A surface that mixes charged side chains with exposed hydrocarbon makes two demands of a binder: the nonpolar patches must be covered, and any polar group that loses its water must be given a partner. The helices and loops of this site, on a VapC family toxin from a Rhizobium type II toxin-antitoxin system, posed that problem for a nanobody. Nothing was assayed, and all structures and effects on binding were predictions.

The target sequence was: MRVIDSSVWIEILADGPCAGRLLEDVPAPQEIAMPSIIELELAKWIAREADSATLRKFLAFSSQCISAPLDTKRALMAAEVHRDLKLATADAIVYAAALEFEAELVTCDRHFESLPQVLYIPNK

The starting nanobody, numbered sequentially rather than by an antibody scheme, was: EVQLVESGGGQVETGGSLRLSCQASGSGANSYMMAWFRQRPGKEREFVATITSSGYYTTYGSSVKGRFTISRDNAKSTVYLQMNSLKPEDTAVYYCYAFRPGGGSWGQGTQVTVSS

Here is the predicted structure of the unmutated complex.
């Protein structure tokens, strides 16, 4: 089980220099937990930087993933994760979901680098 | 700096129970989100359970959910892992972990051995 962070999705979708390597760490969609905050972040990025065909393709893939919506329990846990770990709110939501799903978080974001259950892959 | 000391490990028969303790000392000892990890023979260290600093929110690995319970007593700066219905596959070194900004702290570990 993995959570794939927005930083990884963006590098892949932009066909950036690390895209090929990062794709090797993206499992089948049935092995992905997809937090709704990541869907939000990707929808915003795709609307700004890509097109409707890219959005439809991403949403089709995301629909096959295990849904991780931000419900009240997860939101309240994420508030404590934000305080205890000093992560930004979006990062705390993503990490709380990763812990709940027993998932490895795959990310290019250095704020996660030192945390357990994280596969940090620099993209520079 | 926080120091973590695990205790309560030992040998137990299949179906038995053990309670692990992790005592935290140092500045801010009861202000951290805490976790238990384990390392089974020949395997990588794996997630077992977490608890937020308040004690109100917990998460569990799928292999232990329903059998293990994480709890804390902030007055004693201690985190517990109650392990019930133990199986031979639960044999591991169990580590306490404190989440800290910029990098967490690990205990030295306590051995749990579950015999057939």
């Amino acid at each position: 089980m993995r959570v794939i962070d927005s930083s990884v999705w963006i590098e892949i979708l932009a066909d950036g220099p690390c895209a090929g390597r990062l794709l090797e760490d993206v499992p089948a969609p049935q092995e992905i937990a997809m937090p709704s905050i990541i869907e939000l972040e990707l929808a915003k990025w795709i609307a700004r930087e890509a097109d409707s065909a890219t959005l439809r393709k991403f949403l089709a893939f995301s629909s096959q993933c295990i849904s991780a919506p931000l419900d009240t329990k997860r939101a309240l846990m994420a508030a404590e994760v934000h305080r205890d770990l000093k992560l930004a709110t979006a990062d705390a939501i993503v990490y709380a979901a990763a812990l709940e799903f027993e998932a490895e978080l795959v990310t290019c974001d250095r704020h996660f680098e030192s945390l357990p259950q994280v596969l940090y892959i620099p993209n520079k | 700096e926080v120091q973590l000391v695990e205790s309560g490990g030992g040998q137990v028969e299949t179906g038995g129970s053990l309670r692990l303790s992790c005592q935290a000392s140092g500045s801010g000892a009861n202000s951290y989100m805490m976790a238990w990890f384990r390392q089974r023979p020949g395997k990588e260290r794996e997630f077992v359970a977490t608890i937020t600093s308040s004690g109100y929110y917990t998460t569990y690995g799928s292999s232990v959910k329903g059998r293990f319970t994480i709890s804390r007593d902030n007055a004693k700066s201690t985190v517990y892992l109650q392990m019930n219905s133990l199986k031979p596959e639960d044999t591991a070194v169990y580590y306490c972990y404190a989440f800290r900004p910029g990098g967490g702290s690990w205990g030295q570990g306590t051995q749990v051995t579950v015999s057939s």

Its CDR2 lay against the target helix bearing Glu80 and Asp84, while CDR3 reached the target's Leu85 and Pro116. Each candidate was built from and compared with the template, the best design up to that point.

The first candidate combined A29V, T59S and G104R. The binder's Thr59, in CDR2, had rested on the target's Met77 and Glu100, whereas Ala29 in CDR1 and Gly104 in CDR3 had no lasting contacts. It was predicted to bind far worse. Ser59 hydrogen-bonded to the target's Leu99 backbone and Gln117, and Arg104 lay against Ser114, but the binder's Met33 and Thr50 lost packing. No single change could be blamed.

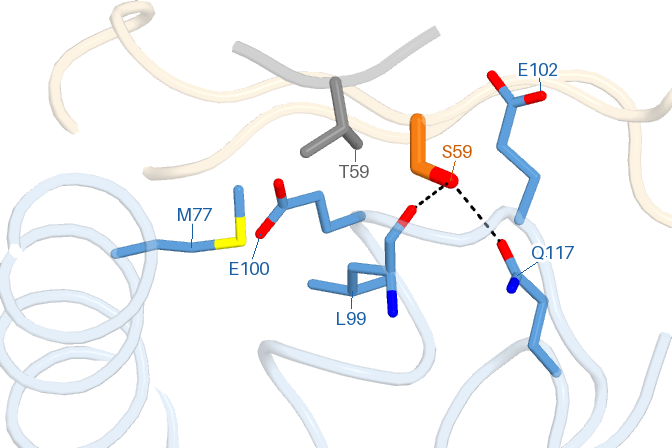
T59S near the target's Met77, Leu99 and Gln117, with the old side chain in gray, the new one in orange and target residues in blue. The close-ups each come from a single predicted structure, whose polar contacts are dashed; only those that persist from model to model count as bonds in the text.

T50Y, S53E and Y57L all fell in CDR2, where Thr50 had touched the target's Leu99, Ser53 had hydrogen-bonded to Arg83 and Asp84, and Tyr57 had covered Leu76, Met77 and Glu80. Predicted binding was worse. Tyr50 added contact with Met77, but Leu57 no longer reached Glu80. Glu53 formed a salt bridge with Arg83 while sitting close to Glu80, so repulsion may have offset the attraction.

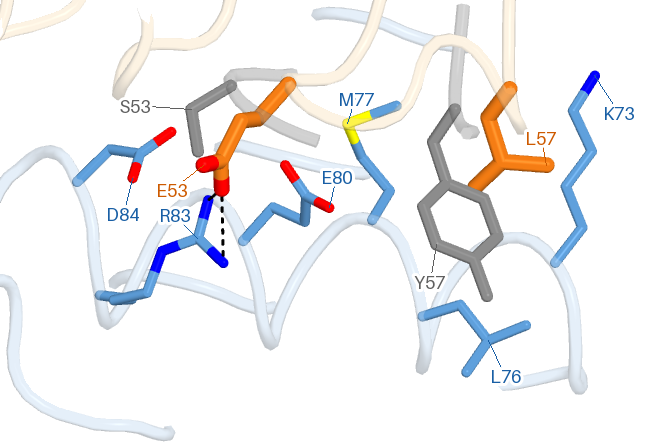
S53E and Y57L beside the target's Leu76, Met77, Glu80 and Arg83.

Next, T59S was paired with F99L, replacing the threonine on the target's Met77 and Glu100 and a CDR3 phenylalanine on its Leu85, Tyr95 and Pro116. This candidate was predicted to bind better and became the template. The binder's new leucine kept Leu85 and Pro116, and Ser59 hydrogen-bonded to the backbone of the target's Leu99. The target's Glu102 exchanged its bonds to the binder's Ser62 for a hydrogen bond with the Tyr60 backbone and a salt bridge with Lys65. The smaller side chains may have let the framework settle differently.

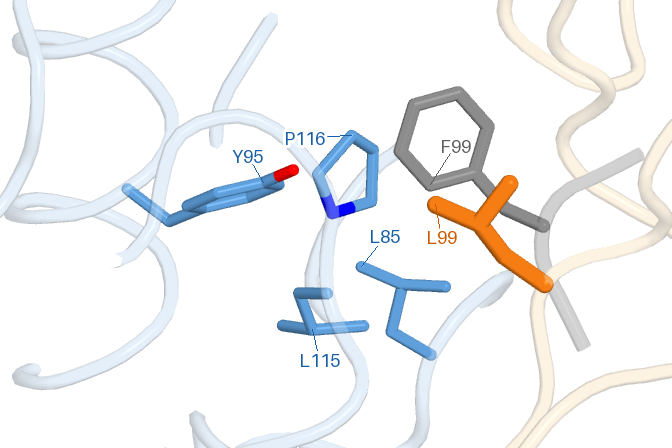
F99L among the target's Leu85, Tyr95, Leu115 and Pro116.

G104R was then made alone, at a glycine with no steady partner. The candidate was predicted to bind worse. Arg104 lay against the target's Ser114, but the backbone hydrogen bond from the binder's Gly103 to that serine disappeared, suggesting that this version of the loop accommodated the arginine poorly.

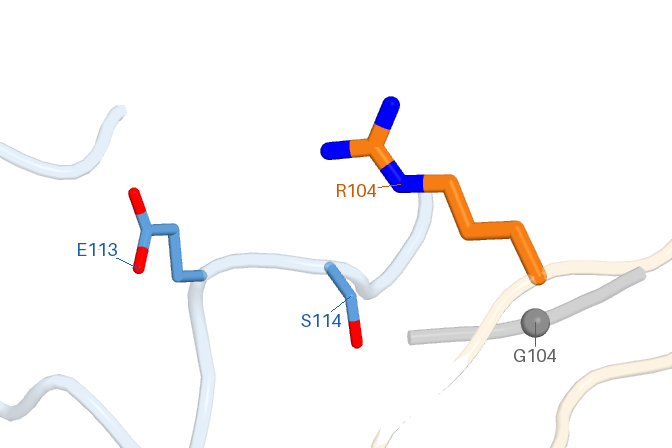
G104R near the target's Glu113 and Ser114.

Y56W enlarged a CDR2 residue that only grazed the target's Glu80. The prediction was again for worse binding. Tryptophan made no more contact than tyrosine had, and the binder's Tyr60 lost its bond to the target's Glu102, so the added bulk apparently brought nothing useful.

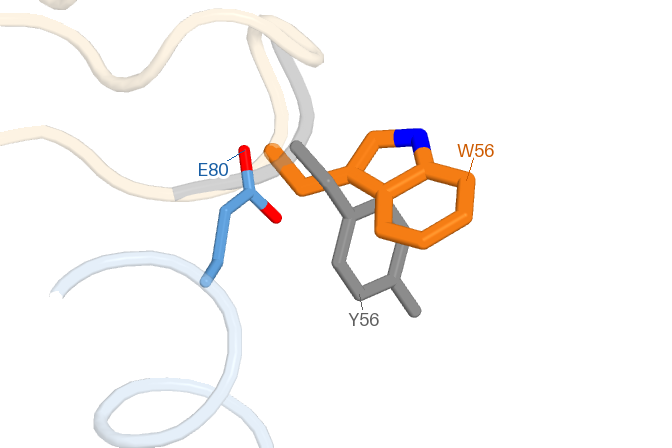
Y56W beside the target's Glu80.

S54G, S59T and G103S altered three hydrogen-bonding residues of the binder, whose target partners were Glu80, the Leu99 backbone and Ser114, respectively. Together they were predicted to bind far worse. All those bonds were lost, as was that of Tyr60 to the target's Glu102. Glycine has no hydroxyl to offer a carboxylate, although the damage could have come from any of the changes.

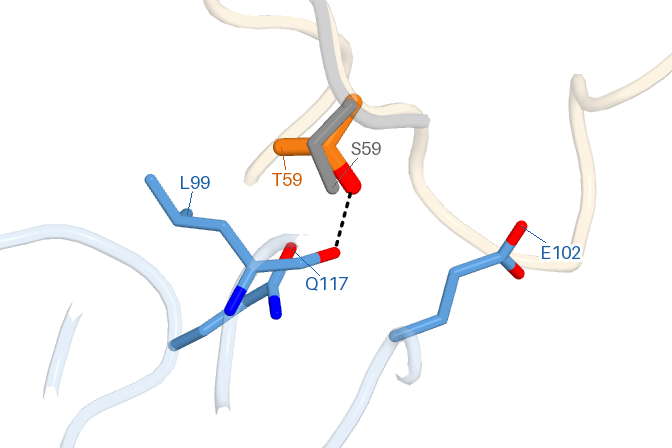
S59T with the target's Leu99, Glu102 and Gln117.

Y56T put a small, branched residue in place of the tyrosine that skirted the target's Glu80. Binding was predicted to be better, and the change entered the template. Thr56 remained just as peripheral, so the contacts did not explain the gain; threonine may simply have suited the local backbone.

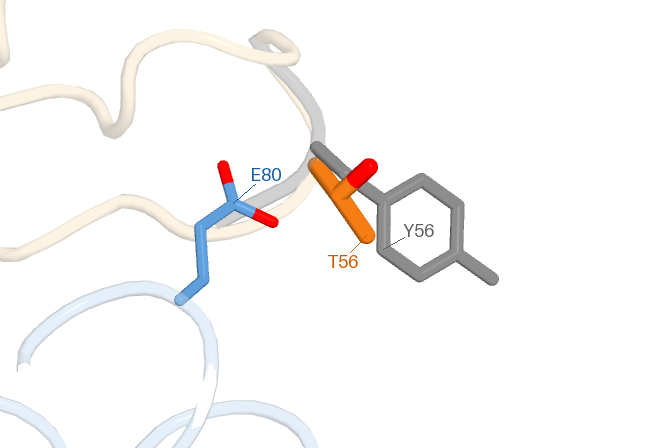
Y56T next to the target's Glu80.

On this template, G104R again replaced the glycine that lacked a steady contact. It was predicted to bind far worse. Arg104 merely brushed the target's Ser114, and the binder's Met33 left Asp84. Such small differences hardly accounted for the size of the decline.

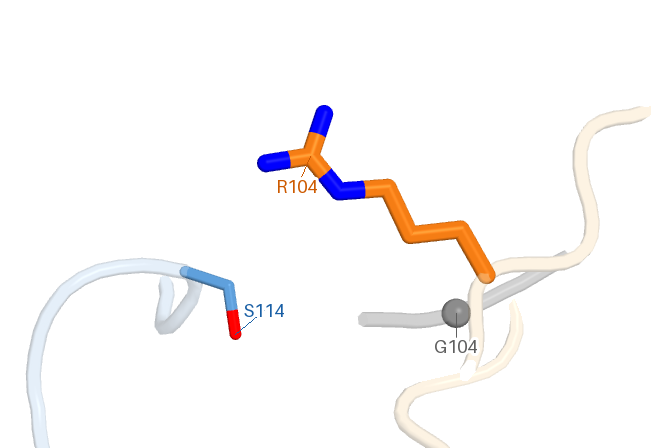
G104R beside the target's Ser114.

S31I in CDR1 and T56L in CDR2 introduced hydrocarbon side chains where the binder had lightly touched the target's Asp84 and Glu80. Predicted binding was far worse, and no reliable pose emerged from which to read contacts. Nonpolar groups are plausibly poor neighbours for carboxylates that need solvation.

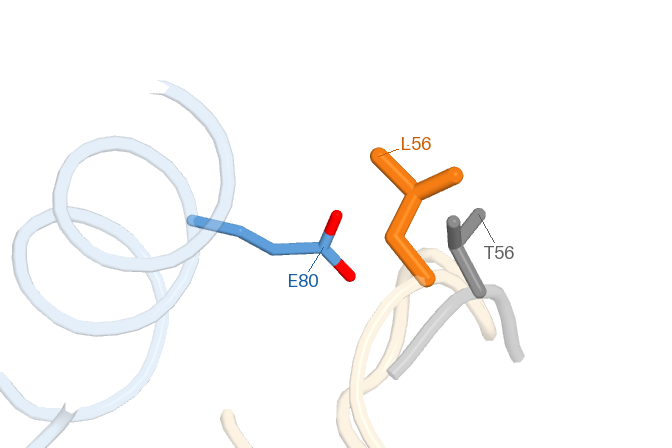
T56L near the target's Glu80, with the variant superimposed on the earlier design's pose.

Another candidate joined S59T to G104K, replacing the serine bonded to the target's Leu99 backbone and the uncommitted CDR3 glycine. It was expected to bind far worse. Thr59 still packed against that leucine but without the hydrogen bond, and Tyr60 again released the target's Glu102. Lys104 found no lasting partner to compensate.

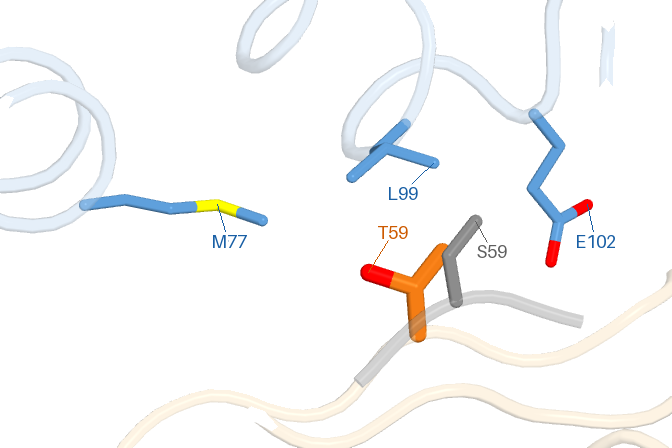
S59T among the target's Met77, Leu99 and Glu102.

S53N changed a residue that held the target's Asp84 through both its backbone and its hydroxyl. The candidate was predicted to bind worse. Asn53 kept only the backbone bond, which suggested that the larger amide fitted poorly so close to the helix.

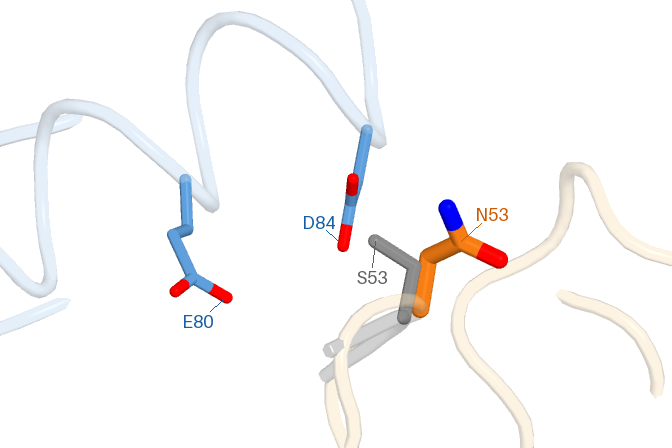
S53N facing the target's Glu80 and Asp84.

S53K, S59F and P101W placed large side chains at the serines bonded to the target's Asp84 and Leu99, and at the CDR3 proline resting on its Lys86. Far worse binding was predicted, with no dependable placement of the nanobody. Crowding was a likely cause, though it could not be traced to one position.

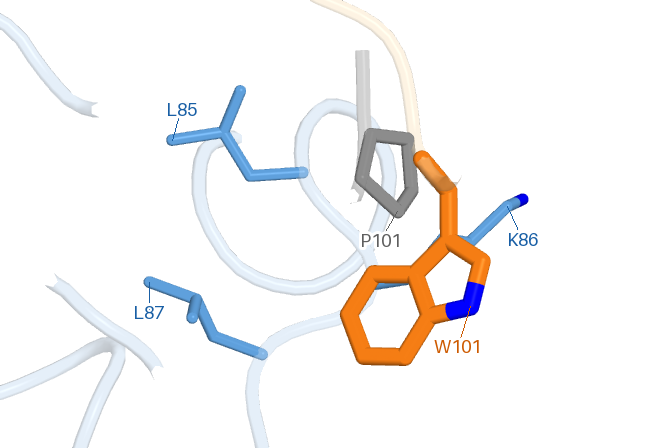
P101W by the target's Leu85, Lys86 and Leu87, with the variant overlaid on the earlier design's pose.

M33I, P101F and G102E followed. The binder's Met33, in CDR1, had packed on the target's Asp84 and Leu85, Pro101 on Lys86, and Gly102 had just reached Ser114. This candidate was also predicted to bind far worse, and its pose was too uncertain to interpret. A branched isoleucine may have lacked methionine's reach, or the bulkier CDR3 may have fitted badly.

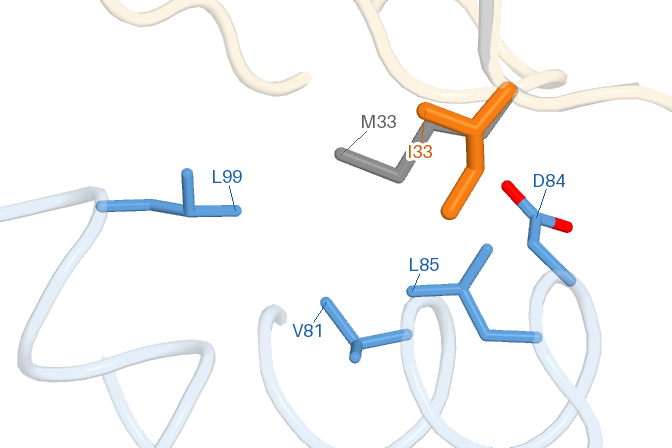
M33I near the target's Val81, Asp84 and Leu85, with the variant placed on the earlier design's pose.

T56N and Y57S replaced the threonine at the edge of the target's Glu80 and the tyrosine spanning Leu76, Met77 and Glu80. The pair was predicted to bind far worse. Asn56 stayed marginal, Ser57 reached only Met77, and Tyr60 lost its bond to the target's Glu102. Removing the ring's broad cover of the helix was the likelier cause.

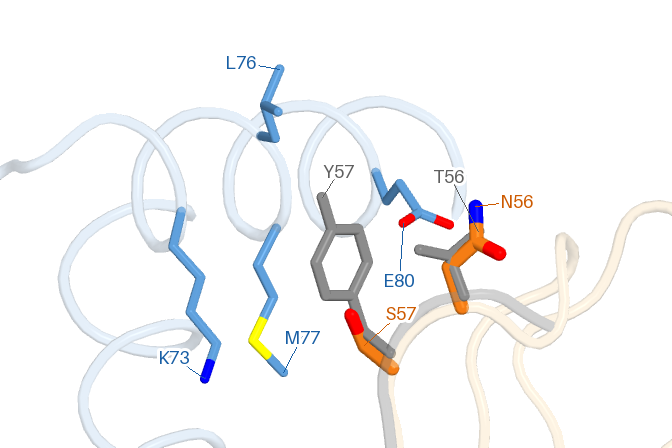
Y57S and T56N along the target's Lys73, Leu76, Met77 and Glu80.

P101G, G103E and G104R rewrote part of CDR3, where Pro101 had leaned on the target's Lys86, Gly103 had by now only skimmed Ser114, and Gly104 had no steady partner. The candidate was predicted to bind better, and all three changes were carried forward. Gly101 made a backbone-to-backbone hydrogen bond with Asp84, and Arg104 hydrogen-bonded to Ser114, while Glu103 made no lasting contact. The binder's Met33 traded Asp84 for Tyr95, and Ala35 and Thr50 met the target's Pro116. Glycine has the flexibility and backbone NH that proline lacks, and may have let the loop accept an arginine that had been unfavorable alone, but the contributions were not separated.

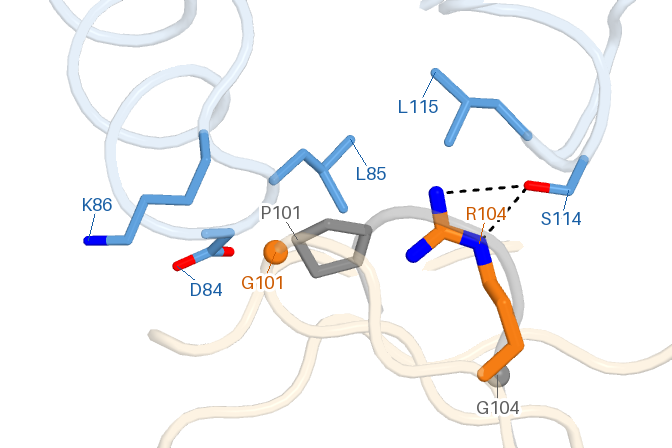
P101G and G104R with the target's Asp84, Leu85, Lys86 and Ser114.

S53A and R104S removed a hydroxyl bonded to the target's Arg83 and Asp84 and a guanidinium bonded to Ser114. Predicted binding was about the same, and the template was retained. Ala53 only brushed the helix, Ser104 had no steady contact, and some packing on the target's Leu76 and Pro116 lapsed. Unless the changes offset each other, those bonds were dispensable, and small size mattered more than a hydroxyl at position 53.

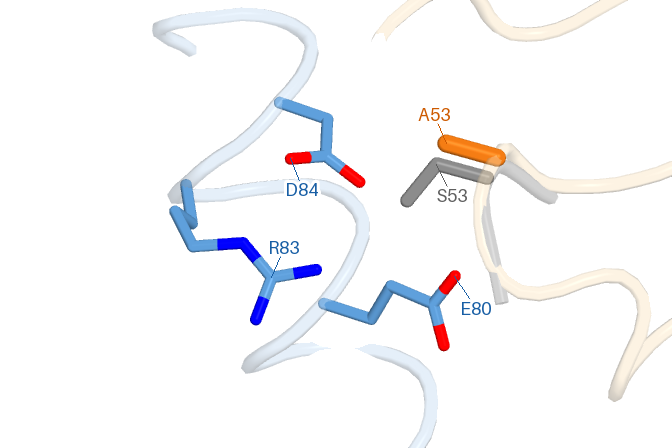
S53A beside the target's Glu80, Arg83 and Asp84.

S59T, made alone, added a methyl group to the serine that now hydrogen-bonded to both the target's Leu99 backbone and Gln117. It was predicted to bind worse. Thr59 kept the backbone bond and touched Glu102 but lost Gln117, while the binder's Met33 and Ala35 parted from Tyr95 and Pro116. The position seemed to leave little room for branching.

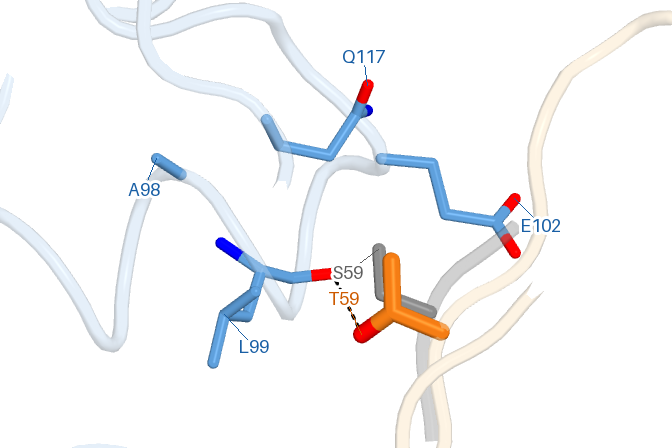
S59T among the target's Ala98, Leu99, Glu102 and Gln117.

S59P and G101K replaced that same serine and the glycine bonded to the target's Asp84 backbone. The prediction was for far worse binding. The pose shifted, with Pro59 packing on the target's Met77 and Leu99, Lys101 only grazing Leu85 and Lys86, and packing on Tyr95 and Pro116 diminished. Proline cannot donate a hydrogen bond, and lysine brought a like charge toward Lys86; either could have contributed.

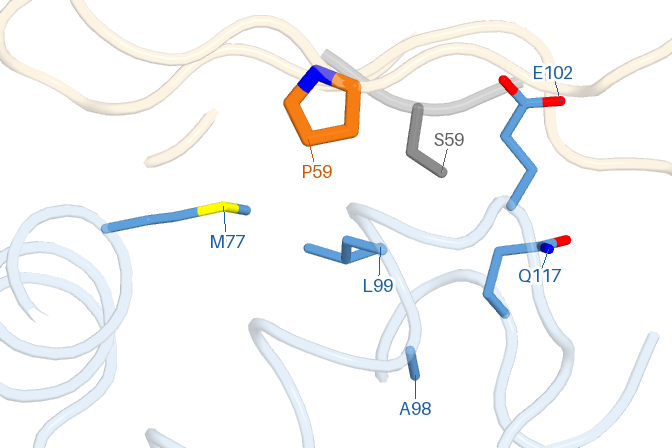
S59P near the target's Met77, Leu99 and Gln117.

The best design overall carried Y56T, T59S, F99L, P101G, G103E and G104R. It had a confidently modelled interface and was predicted to bind far better than the starting nanobody.

Its sequence was: EVQLVESGGGQVETGGSLRLSCQASGSGANSYMMAWFRQRPGKEREFVATITSSGTYTSYGSSVKGRFTISRDNAKSTVYLQMNSLKPEDTAVYYCYALRGGERSWGQGTQVTVSS

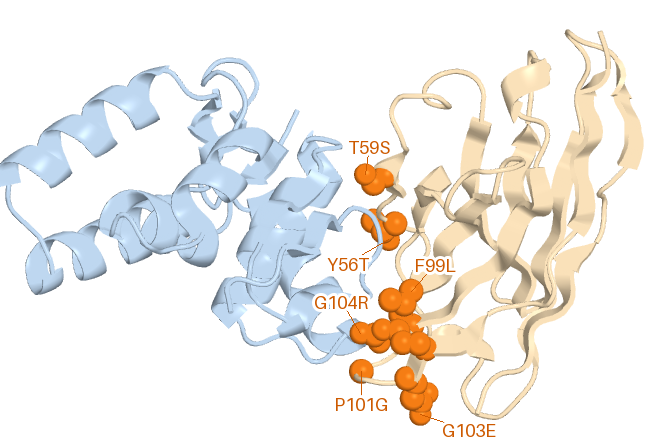
The final complex, with the target in pale blue, the binder in pale orange and side chains differing from the start as orange spheres.

Taken together, the predictions favored small polar residues against the target's charged helix, with the binder's Thr52 and Ser54 bonded to Glu80, a residue as small as serine or alanine at position 53, and Tyr57 covering Leu76 and Met77. Serine was preferred at binder position 59, where it bonded to the target's Leu99 backbone and Gln117, alongside Tyr60 and Lys65 holding Glu102. The target's Leu85, Tyr95 and Pro116 were covered by nonpolar side chains, including the binder's Met33, Phe37, Phe47 and Leu99. Threonine was favored at the peripheral position 56, and glycine at 101 as part of the remodelled CDR3. The changes to avoid, on these predictions, were larger side chains at binder positions 53 and 59, bulk at 56 or 101, loss of the ring at 57, and a long cation at 104 without the accompanying changes to its loop.